Client: What surface of the target does the binder cover?

Consultant: The target is an AAA family ATPase from Phascolarctobacterium, possibly just one domain of it. The binder covers a hydrophobic patch formed by helices and loops and edged with charged residues. The structures and binding effects we discuss are inferred by computation, not observed.

Client: The target sequence is: MQGFKQESFLADEKNAADKNPKNFSNSCQVVSFFSPKGKSGRTTLIVNLALALVRITGEPVGIIDADTHFADMDAFLNIDPQSTIVEALRDLSYLKPGTLLDYFEEAVPNVYVLCGAKTPQQAAYVEPEGLTQLIKMARSSFRYVLVDMAPGFNPISIAVAEASQNVFLTAMADNAFEVQHLRRAMEIFESLDNYQQRVGCIISRLQPDMHHARELENQIGCPVMLLPNEYMLCAEAANNGRMALDVGPGSPLTAQIERLAQKLCPEGR

The starting design, an 83-residue minibinder, is: MRRRDDDDEELDEEILELIENFAKSLKKAIEEGDPKRYRFLERLLRKIIPRNPIDPEEVSRILRPFMSPPQYEKVKEAIRKII

A model of the two together, with the target as the first chain:
């Protein structure tokens, strides 16, 4: 029997080596970001949130740049990607979780980015069903998948929201016009409640204030976080190829981003 | 002719934008002969429309300028099945 004892274990050890990339399918959170109108400065938020999540969990985080209008993750992170979301979607029927990772660029340790389409013509290949399949496959490789979307209401934004455990509505102002757009977006995405979607709101360029945040929550109908404007910090980080978390640790902006990362951790959800 | 009252807003521009963009995507799926993409889009739309109802005639009015008559009839019928 001792001569047989290791054959079963060798098969298990070989299978364990094949399974050595952690499988996050049951624990991955898909978190997406949406603005009803125009740009809302999401790139700084998303990349620093990814880094904050890695620092809290020690687990890999993937970013999918699905902004078919203004995909800018590569320029923002100063990377020259070998593949984009377009190549990943084109090859989707042949991909497995391990080979999907080859399409991502590791921007910093444990932060991976699937860069977006480089031209409007290429962006036309980003279809909602294929993107949903891509997101589902990415879940096995990452503890978190952060998805950036083009602004506006379209089949892609609905499909991504349906595939997400958290959707953050984003804006850069809180005037009555912006609040109404956020409220309507909240109502549309909550109509997908069969998928246990959580909708929150992040309004940039507002000083954190619990009372003001509560007033906005009452008007919009979902939780609200306020991100302060720290233009000089963000410009310094961008100009030096650094992350705002590193340039200004403990700043009002980076503290709010770290607080968001803490809220997304499973303890206390 | 529609009239707003104190509690009655104009048609929700976000819902109309969504319907128009779904119609364009359904049209593309029909033109490319991709029934899997078509059914995926239809399933998504079925989740949204019952909770955000819209008049089928308003959908038709929005779509007509952007399509040829044959394309319009196909997409109109698809949306009518959903609405």
């Amino acid at each position: 029997m001792q001569g047989f004892k290791q054959e079963s274990f060798l098969a298990d050890e070989k299978n364990a080596a094949d399974k050595n990339p952690k499988n996050f399918s049951n624990s991955c959170q898909v978190v997406s970001f949406f603005s009803p109108k125009g740009k809302s400065g999401r790139t700084t938020l998303i990349v620093n949130l990814a880094l904050a999540l890695v620092r809290i969990t020690g687990e890999p985080v993937g970013i999918i740049d699905a902004d078919t209008h203004f995909a800018d993750m590569d320029a923002f992170l100063n990377i020259d990607p070998q593949s984009t979301i377009v190549e990943a979607l084109r090859d989707l029927s042949y991909l497995k979780p391990g080979t999907l990772l080859d399409y991502f660029e590791e921007a910093v340790p444990n932060v991976y980015v699937l860069c977006g389409a480089k031209t409007p013509q290429q962006a036309a290949y980003v279809e909602p069903e294929g993107l949903t399949q891509l997101i589902k496959m990415a879940r096995s490789s990452f503890r978190y998948v952060l998805v950036d979307m083009a602004p506006g209401f379209n089949p892609i934004s609905i499909a991504v929201a349906e595939a997400s455990q958290n959707v953050f509505l984003t804006a850069m102002a809180d005037n009555a016009f912006e609040v109404q757009h956020l409220r309507r977006a909240m109502e549309i995405f909550e109509s997908l409640d069969n998928y246990q979607q959580r909708v929150g709101c992040i309004i940039s360029r507002l000083q954190p204030d619990m009372h003001h945040a509560r007033e906005l929550e009452n008007q919009i109908g979902c939780p609200v976080m306020l991100l302060p404007n720290e233009y000089m910090l963000c410009a310094e980080a961008a100009n030096n190829g650094r992350m705002a978390l590193d340039v200004g640790p403990g700043s009002p902006l980076t503290a709010q981003i770290e607080r968001l990362a803490q809220k997304l951790c499973p303890e206390g959800r | 002719m529609r009239r707003r009252d104190d509690d009655d807003e104009e048609l929700d521009e976000e819902i109309l934008e969504l319907i128009e963009n779904f119609a364009k995507s359904l049209k593309k799926a029909i033109e490319e002969g991709d029934p899997k993409r078509y059914r995926f889009l239809e399933r998504l739309l079925r989740k949204i429309i019952p909770r955000n109802p819209i008049d089928p005639e308003e959908v038709s009015r929005i779509l007509r300028p952007f399509m040829s008559p044959p394309q319009y009839e196909k997409v109109k019928e698809a949306i009518r099945k959903i609405i």

In the first candidate, binder L41, which rests on target P155 from helix 3, is changed by L41->F. What happens?

Consultant: Predicted affinity falls sharply, and the model cannot place the binder with confidence. Phenylalanine is hydrophobic too, but its rigid ring may be too bulky here. The starting design remains the running best.

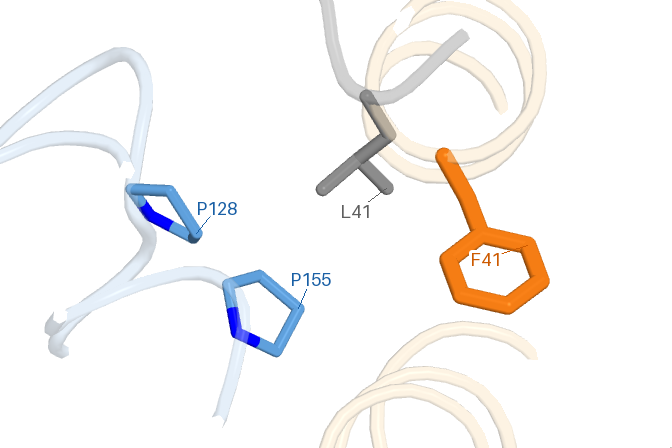
L41->F laid onto the earlier design's pose near target P128 and P155, with the old side chain gray, the new one orange and target residues blue. In every panel, a dashed line is a polar contact in that particular model; some don't hold up in repeat predictions, and the text doesn't count them.

Client: What about E13->Y + F40->W + K47->H? Binder E13 grazes target R184, F40 lies against target P128, E129, T132 and A159, and K47 pairs with target E162 and touches L192.

Consultant: This candidate is far less likely to bind, by the model, and has no reliable placement. Tryptophan may crowd the site, and histidine probably loses the salt bridge, but the mutations cannot be judged separately.

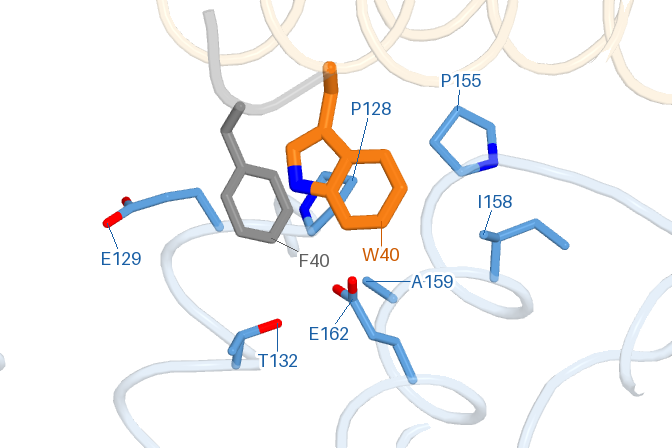
F40->W laid onto the earlier design's pose, among target P128, E129, T132 and A159.

Client: And P53->R? That binder proline sits in a loop, with no lasting target contact.

Consultant: Predicted affinity rises, making this the running best. The arginine makes no lasting contact either, though binder R51 now rests on target D193. Replacing a rigid proline may let the end of helix 3 settle differently.

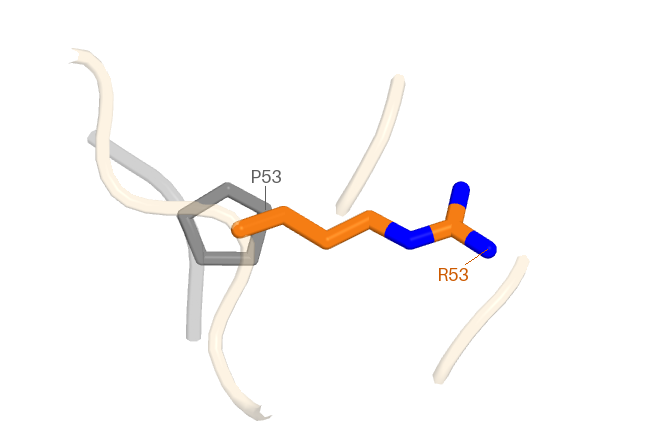
P53->R, with no target residue close enough to draw.

Client: Consider D12->S + R51->H + P69->D. Binder D12 forms a salt bridge with target R184. R51 hydrogen-bonds to the backbone of target S191 and pairs with D193. P69, in helix 5, is off the interface.

Consultant: The candidate is more likely to bind, by the model, and all three mutations enter the running best. S12 still touches target R184 and H51 touches S191, but their salt bridges and the hydrogen bond are gone. D69 touches nothing on the target, and binder F22 loses target I158. The contacts don't explain the gain.

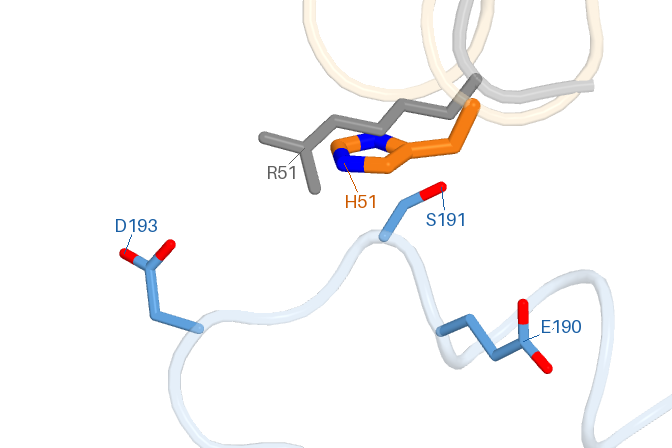
R51->H beside target E190, S191 and D193.

Client: How does I48->T fare? Binder I48, in helix 3, leans on target I158.

Consultant: Predicted affinity falls, so isoleucine stays. Threonine still meets target I158, and a backbone hydrogen bond to target S191 appears, but binder I15 loses target I188 and F40 loses T132. A polar hydroxyl probably suits this hydrophobic spot poorly.

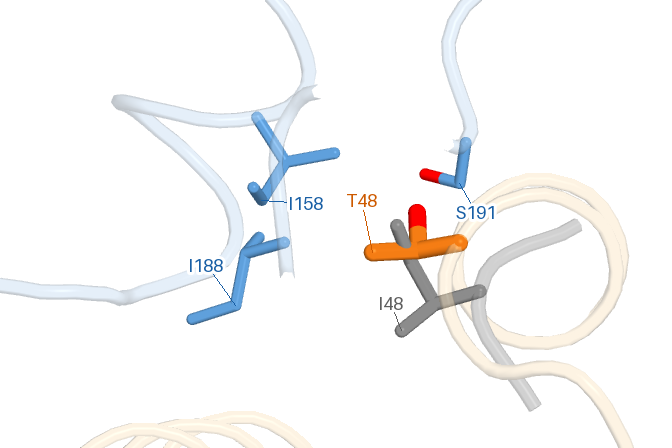
I48->T near target I158, I188 and S191.

Client: What of E9->Y + S25->F + L41->E? Binder E9 has no lasting target contact, S25 brushes target P155, and L41 rests on that same proline.

Consultant: There is a steep fall in predicted affinity, with no dependable binding arrangement, and the mutations are dropped. Glutamate may bury a charge, and phenylalanine may crowd the proline. Either could be enough.

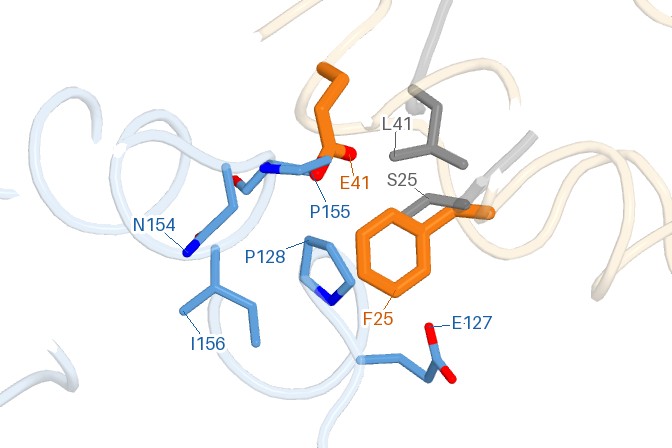
L41->E and S25->F laid onto the earlier design's pose, near target P128, N154 and P155.

Client: Take D7->M + L18->S + N52->A. Binder D7 is off the interface, L18 in helix 2 nestles against target F153, N154 and I158, and N52 skims target E187, I188 and S191.

Consultant: By the model, it is much less likely to bind, and its position is uncertain. The running best stands. I suspect L18->S, since small, polar serine would leave hydrophobic surface uncovered, but this candidate doesn't isolate it.

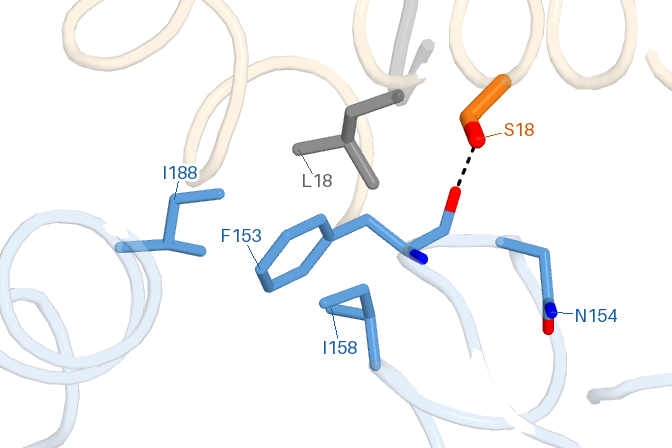
L18->S with target F153, N154, I158 and I188.

Client: What happens with D8->E + R37->Q + E42->I? Binder R37 forms a salt bridge with target E127, while D8 and E42 have no lasting target contact.

Consultant: Predicted affinity rises, and this becomes the running best. Q37 lies against target E129 and hydrogen-bonds to its backbone. Binder L41 gains target P128, though binder E32 now sits near the like-charged target E127. Glutamine's amide may fit this edge well, but E8 and I42 could help indirectly without touching the target.

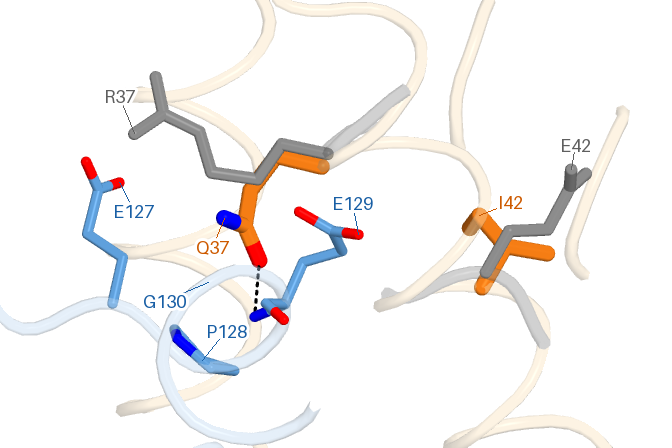
R37->Q and E42->I, with target E127, P128, E129 and G130.

Client: And I48->V + N52->M + P65->R? Binder I48 meets target I158, N52 skims target E187, I188 and S191, and P65 is off the interface.

Consultant: Predicted affinity is about level, so the running best is unchanged. Valine keeps the contact with target I158, while M52 and R65 make no steady ones. Valine resembles threonine in shape, which suggests that staying nonpolar matters at binder position 48, though the other mutations blur the comparison.

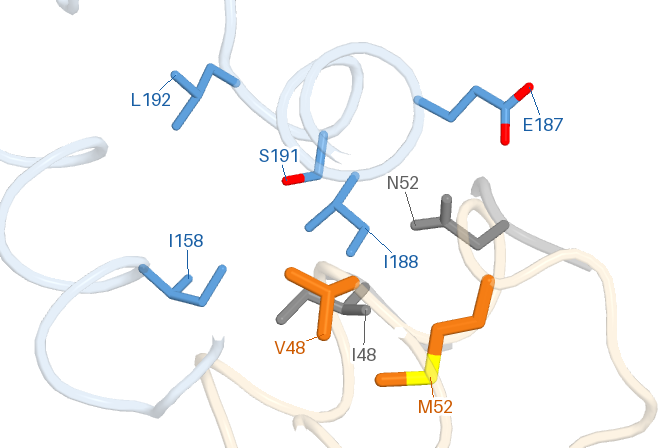
I48->V and N52->M near target I158, I188 and S191.

Client: What does Q37->I do alone? Binder Q37 touches target E129 and bonds to its backbone.

Consultant: It makes the design less likely to bind, by the model, so glutamine is kept. Isoleucine lies against target E127 instead, and binder L41 loses target P128. Its side chain cannot hydrogen-bond, which supports a role for glutamine's bond to the backbone.

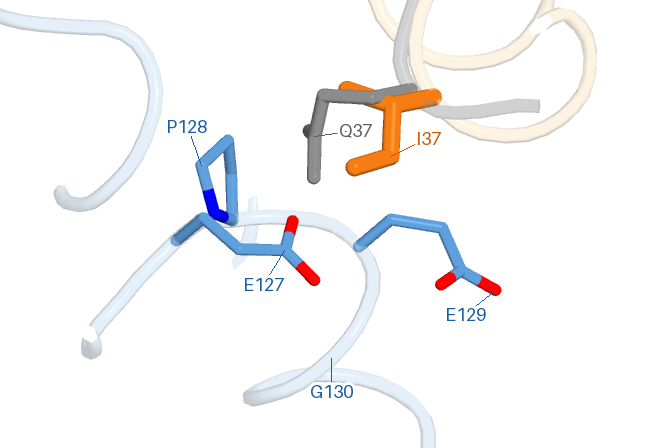
Q37->I beside target E127, P128 and E129.

Client: How about L26->F + I48->V + E58->A? Of these binder residues, only I48 steadily touches the target, at I158.

Consultant: Predicted affinity falls a long way, and none is carried forward. V48 still meets target I158, F26 and A58 stay off the interface, and binder L41 loses target P128. Valine was tolerated earlier, so the other mutations may disturb the binder's own fold. The contacts alone don't account for such a drop.

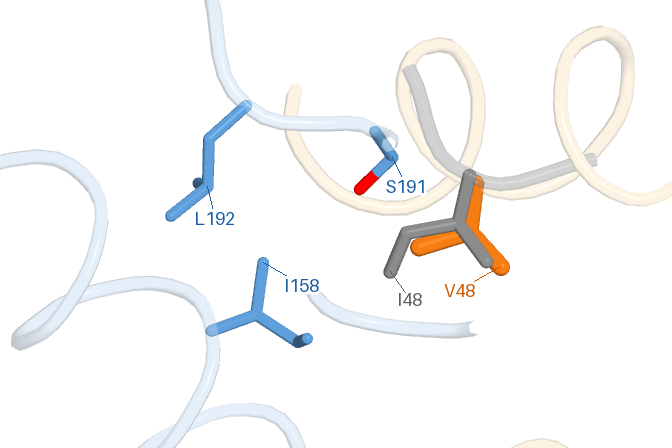
I48->V with target I158, S191 and L192.

Client: Now E13->P + F40->H + N52->M. In the running best, binder E13 pairs with target K37, F40 covers target P128, E129, T132 and A159, and N52 skims the area around target I188.

Consultant: The model rates it less likely to bind, and it is set aside. H40 hydrogen-bonds to target T132 but loses A159. P13 gives up the salt bridge, M52 just grazes target I188, and binder I48 loses target I158. A smaller, polar ring may cover the patch less well, and proline may strain helix 2, so the cause is unresolved.

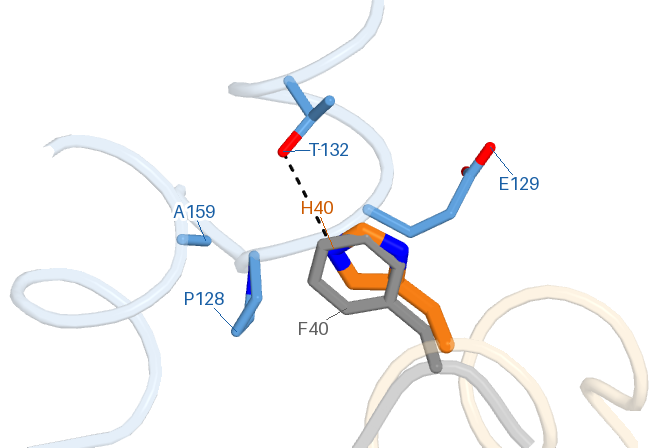
F40->H among target P128, E129, T132 and A159.

Client: What about E32->D? Binder E32 sits close to target E127, both negatively charged.

Consultant: Predicted affinity hardly moves, and E32 stays. Aspartate is shorter but leaves the same charge nearby, so any repulsion probably persists. Binder K28 loses its hydrogen bond to the backbone of target A124, at no evident cost.

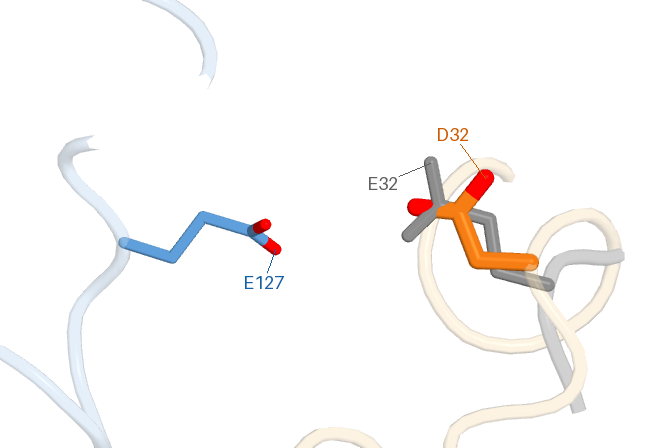
E32->D beside target E127.

Client: And K36->A? Binder K36 lies against target E129 and forms a salt bridge with it.

Consultant: It is about as likely to bind, by the model, and the running best keeps lysine. Alanine only brushes target E129. The salt bridge seems to add little, perhaps because water competes for charges at the rim.

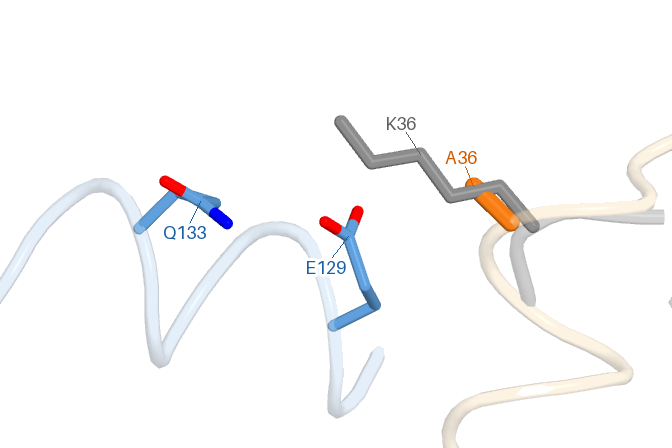
K36->A near target E129 and Q133.

Client: How does I15->L compare? Binder I15, in helix 2, rests on target I188.

Consultant: Predicted affinity is essentially unchanged, so I15 remains. Leucine makes the same contact, suggesting that either hydrophobic shape serves here.

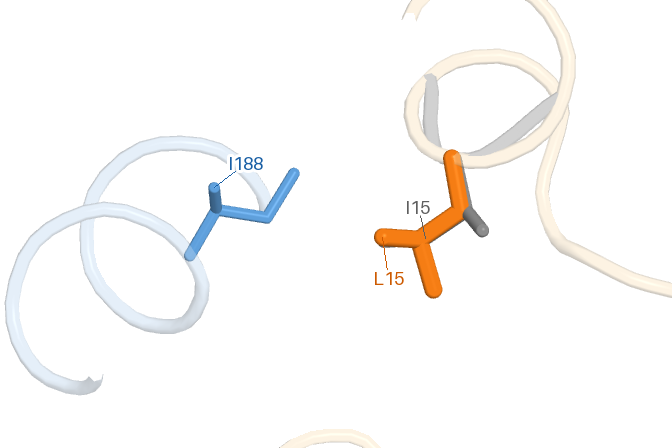
I15->L against target I188.

Client: What follows from L18->R? Binder L18 sits against target F153, N154 and I158.

Consultant: Predicted affinity falls drastically, with no trustworthy placement, and leucine is retained. Arginine would push a long, charged side chain into a largely hydrophobic site. Together with the serine candidate, this suggests the site needs nonpolar filling.

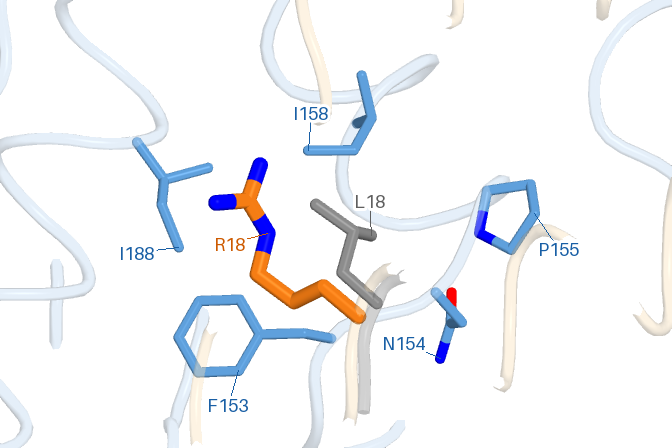
L18->R laid onto the earlier design's pose, near target F153, N154 and I158.

Client: And F22->L? In the running best, binder F22 touches target P155 and I158.

Consultant: That candidate is less likely to bind, by the model, and is not adopted. Leucine keeps target P155 but misses I158. Binder L44 shifts from target I158 and A159 to P155, and L41 loses target P128. The larger ring probably both fills this space and supports its neighbors.

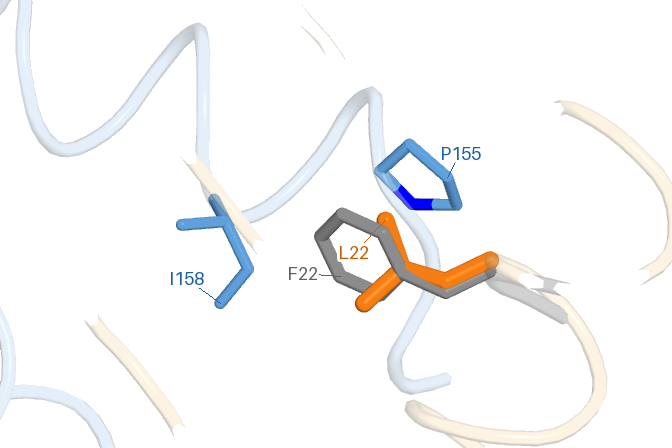
F22->L with target P155 and I158.

Client: Which design is best overall?

Consultant: The one carrying D8->E + D12->S + R37->Q + E42->I + R51->H + P53->R + P69->D. Its predicted affinity is far above the starting design's, and its interface is modelled with confidence. Its sequence is: MRRRDDDEEELSEEILELIENFAKSLKKAIEEGDPKQYRFLIRLLRKIIPHNRIDPEEVSRILRPFMSDPQYEKVKEAIRKII

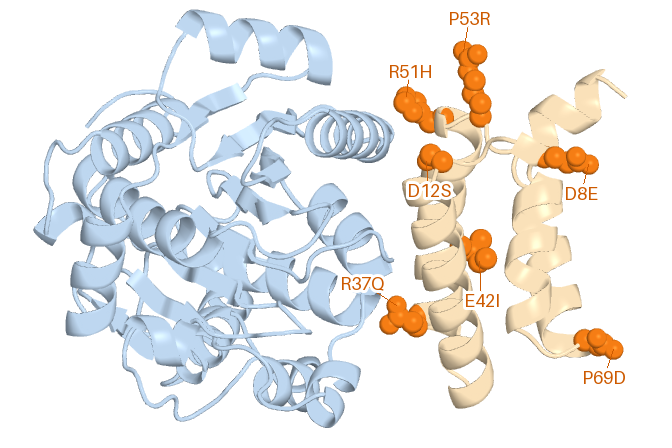
The final complex, with the target pale blue, the binder pale orange and side chains that differ from the start as orange spheres.

Client: So what does this target want from a binder?

Consultant: The predictions favor a closely fitted hydrophobic center on helices 2 and 3. That means binder L18 against target F153 and I158, F22 over target P155 and I158, and L41 on target P128 and P155. Binder position 48 seems to need a nonpolar side chain, and position 15 accepts isoleucine or leucine. Phenylalanine looks preferable at binder position 40, though its replacements came with other mutations.

At the rim, the predictions favor glutamine at binder position 37, bonding to the backbone of target E129, while the salt bridge from binder K36 appears dispensable. Binder E14, E17, N21, R43 and K47 make polar contacts and L44 a hydrophobic one, but none is changed alone, so their value is unknown.

The predictions argue against charged or polar side chains in the center, a bulky ring at binder position 41, a smaller side chain at 22, and assuming that mutations away from the interface are harmless.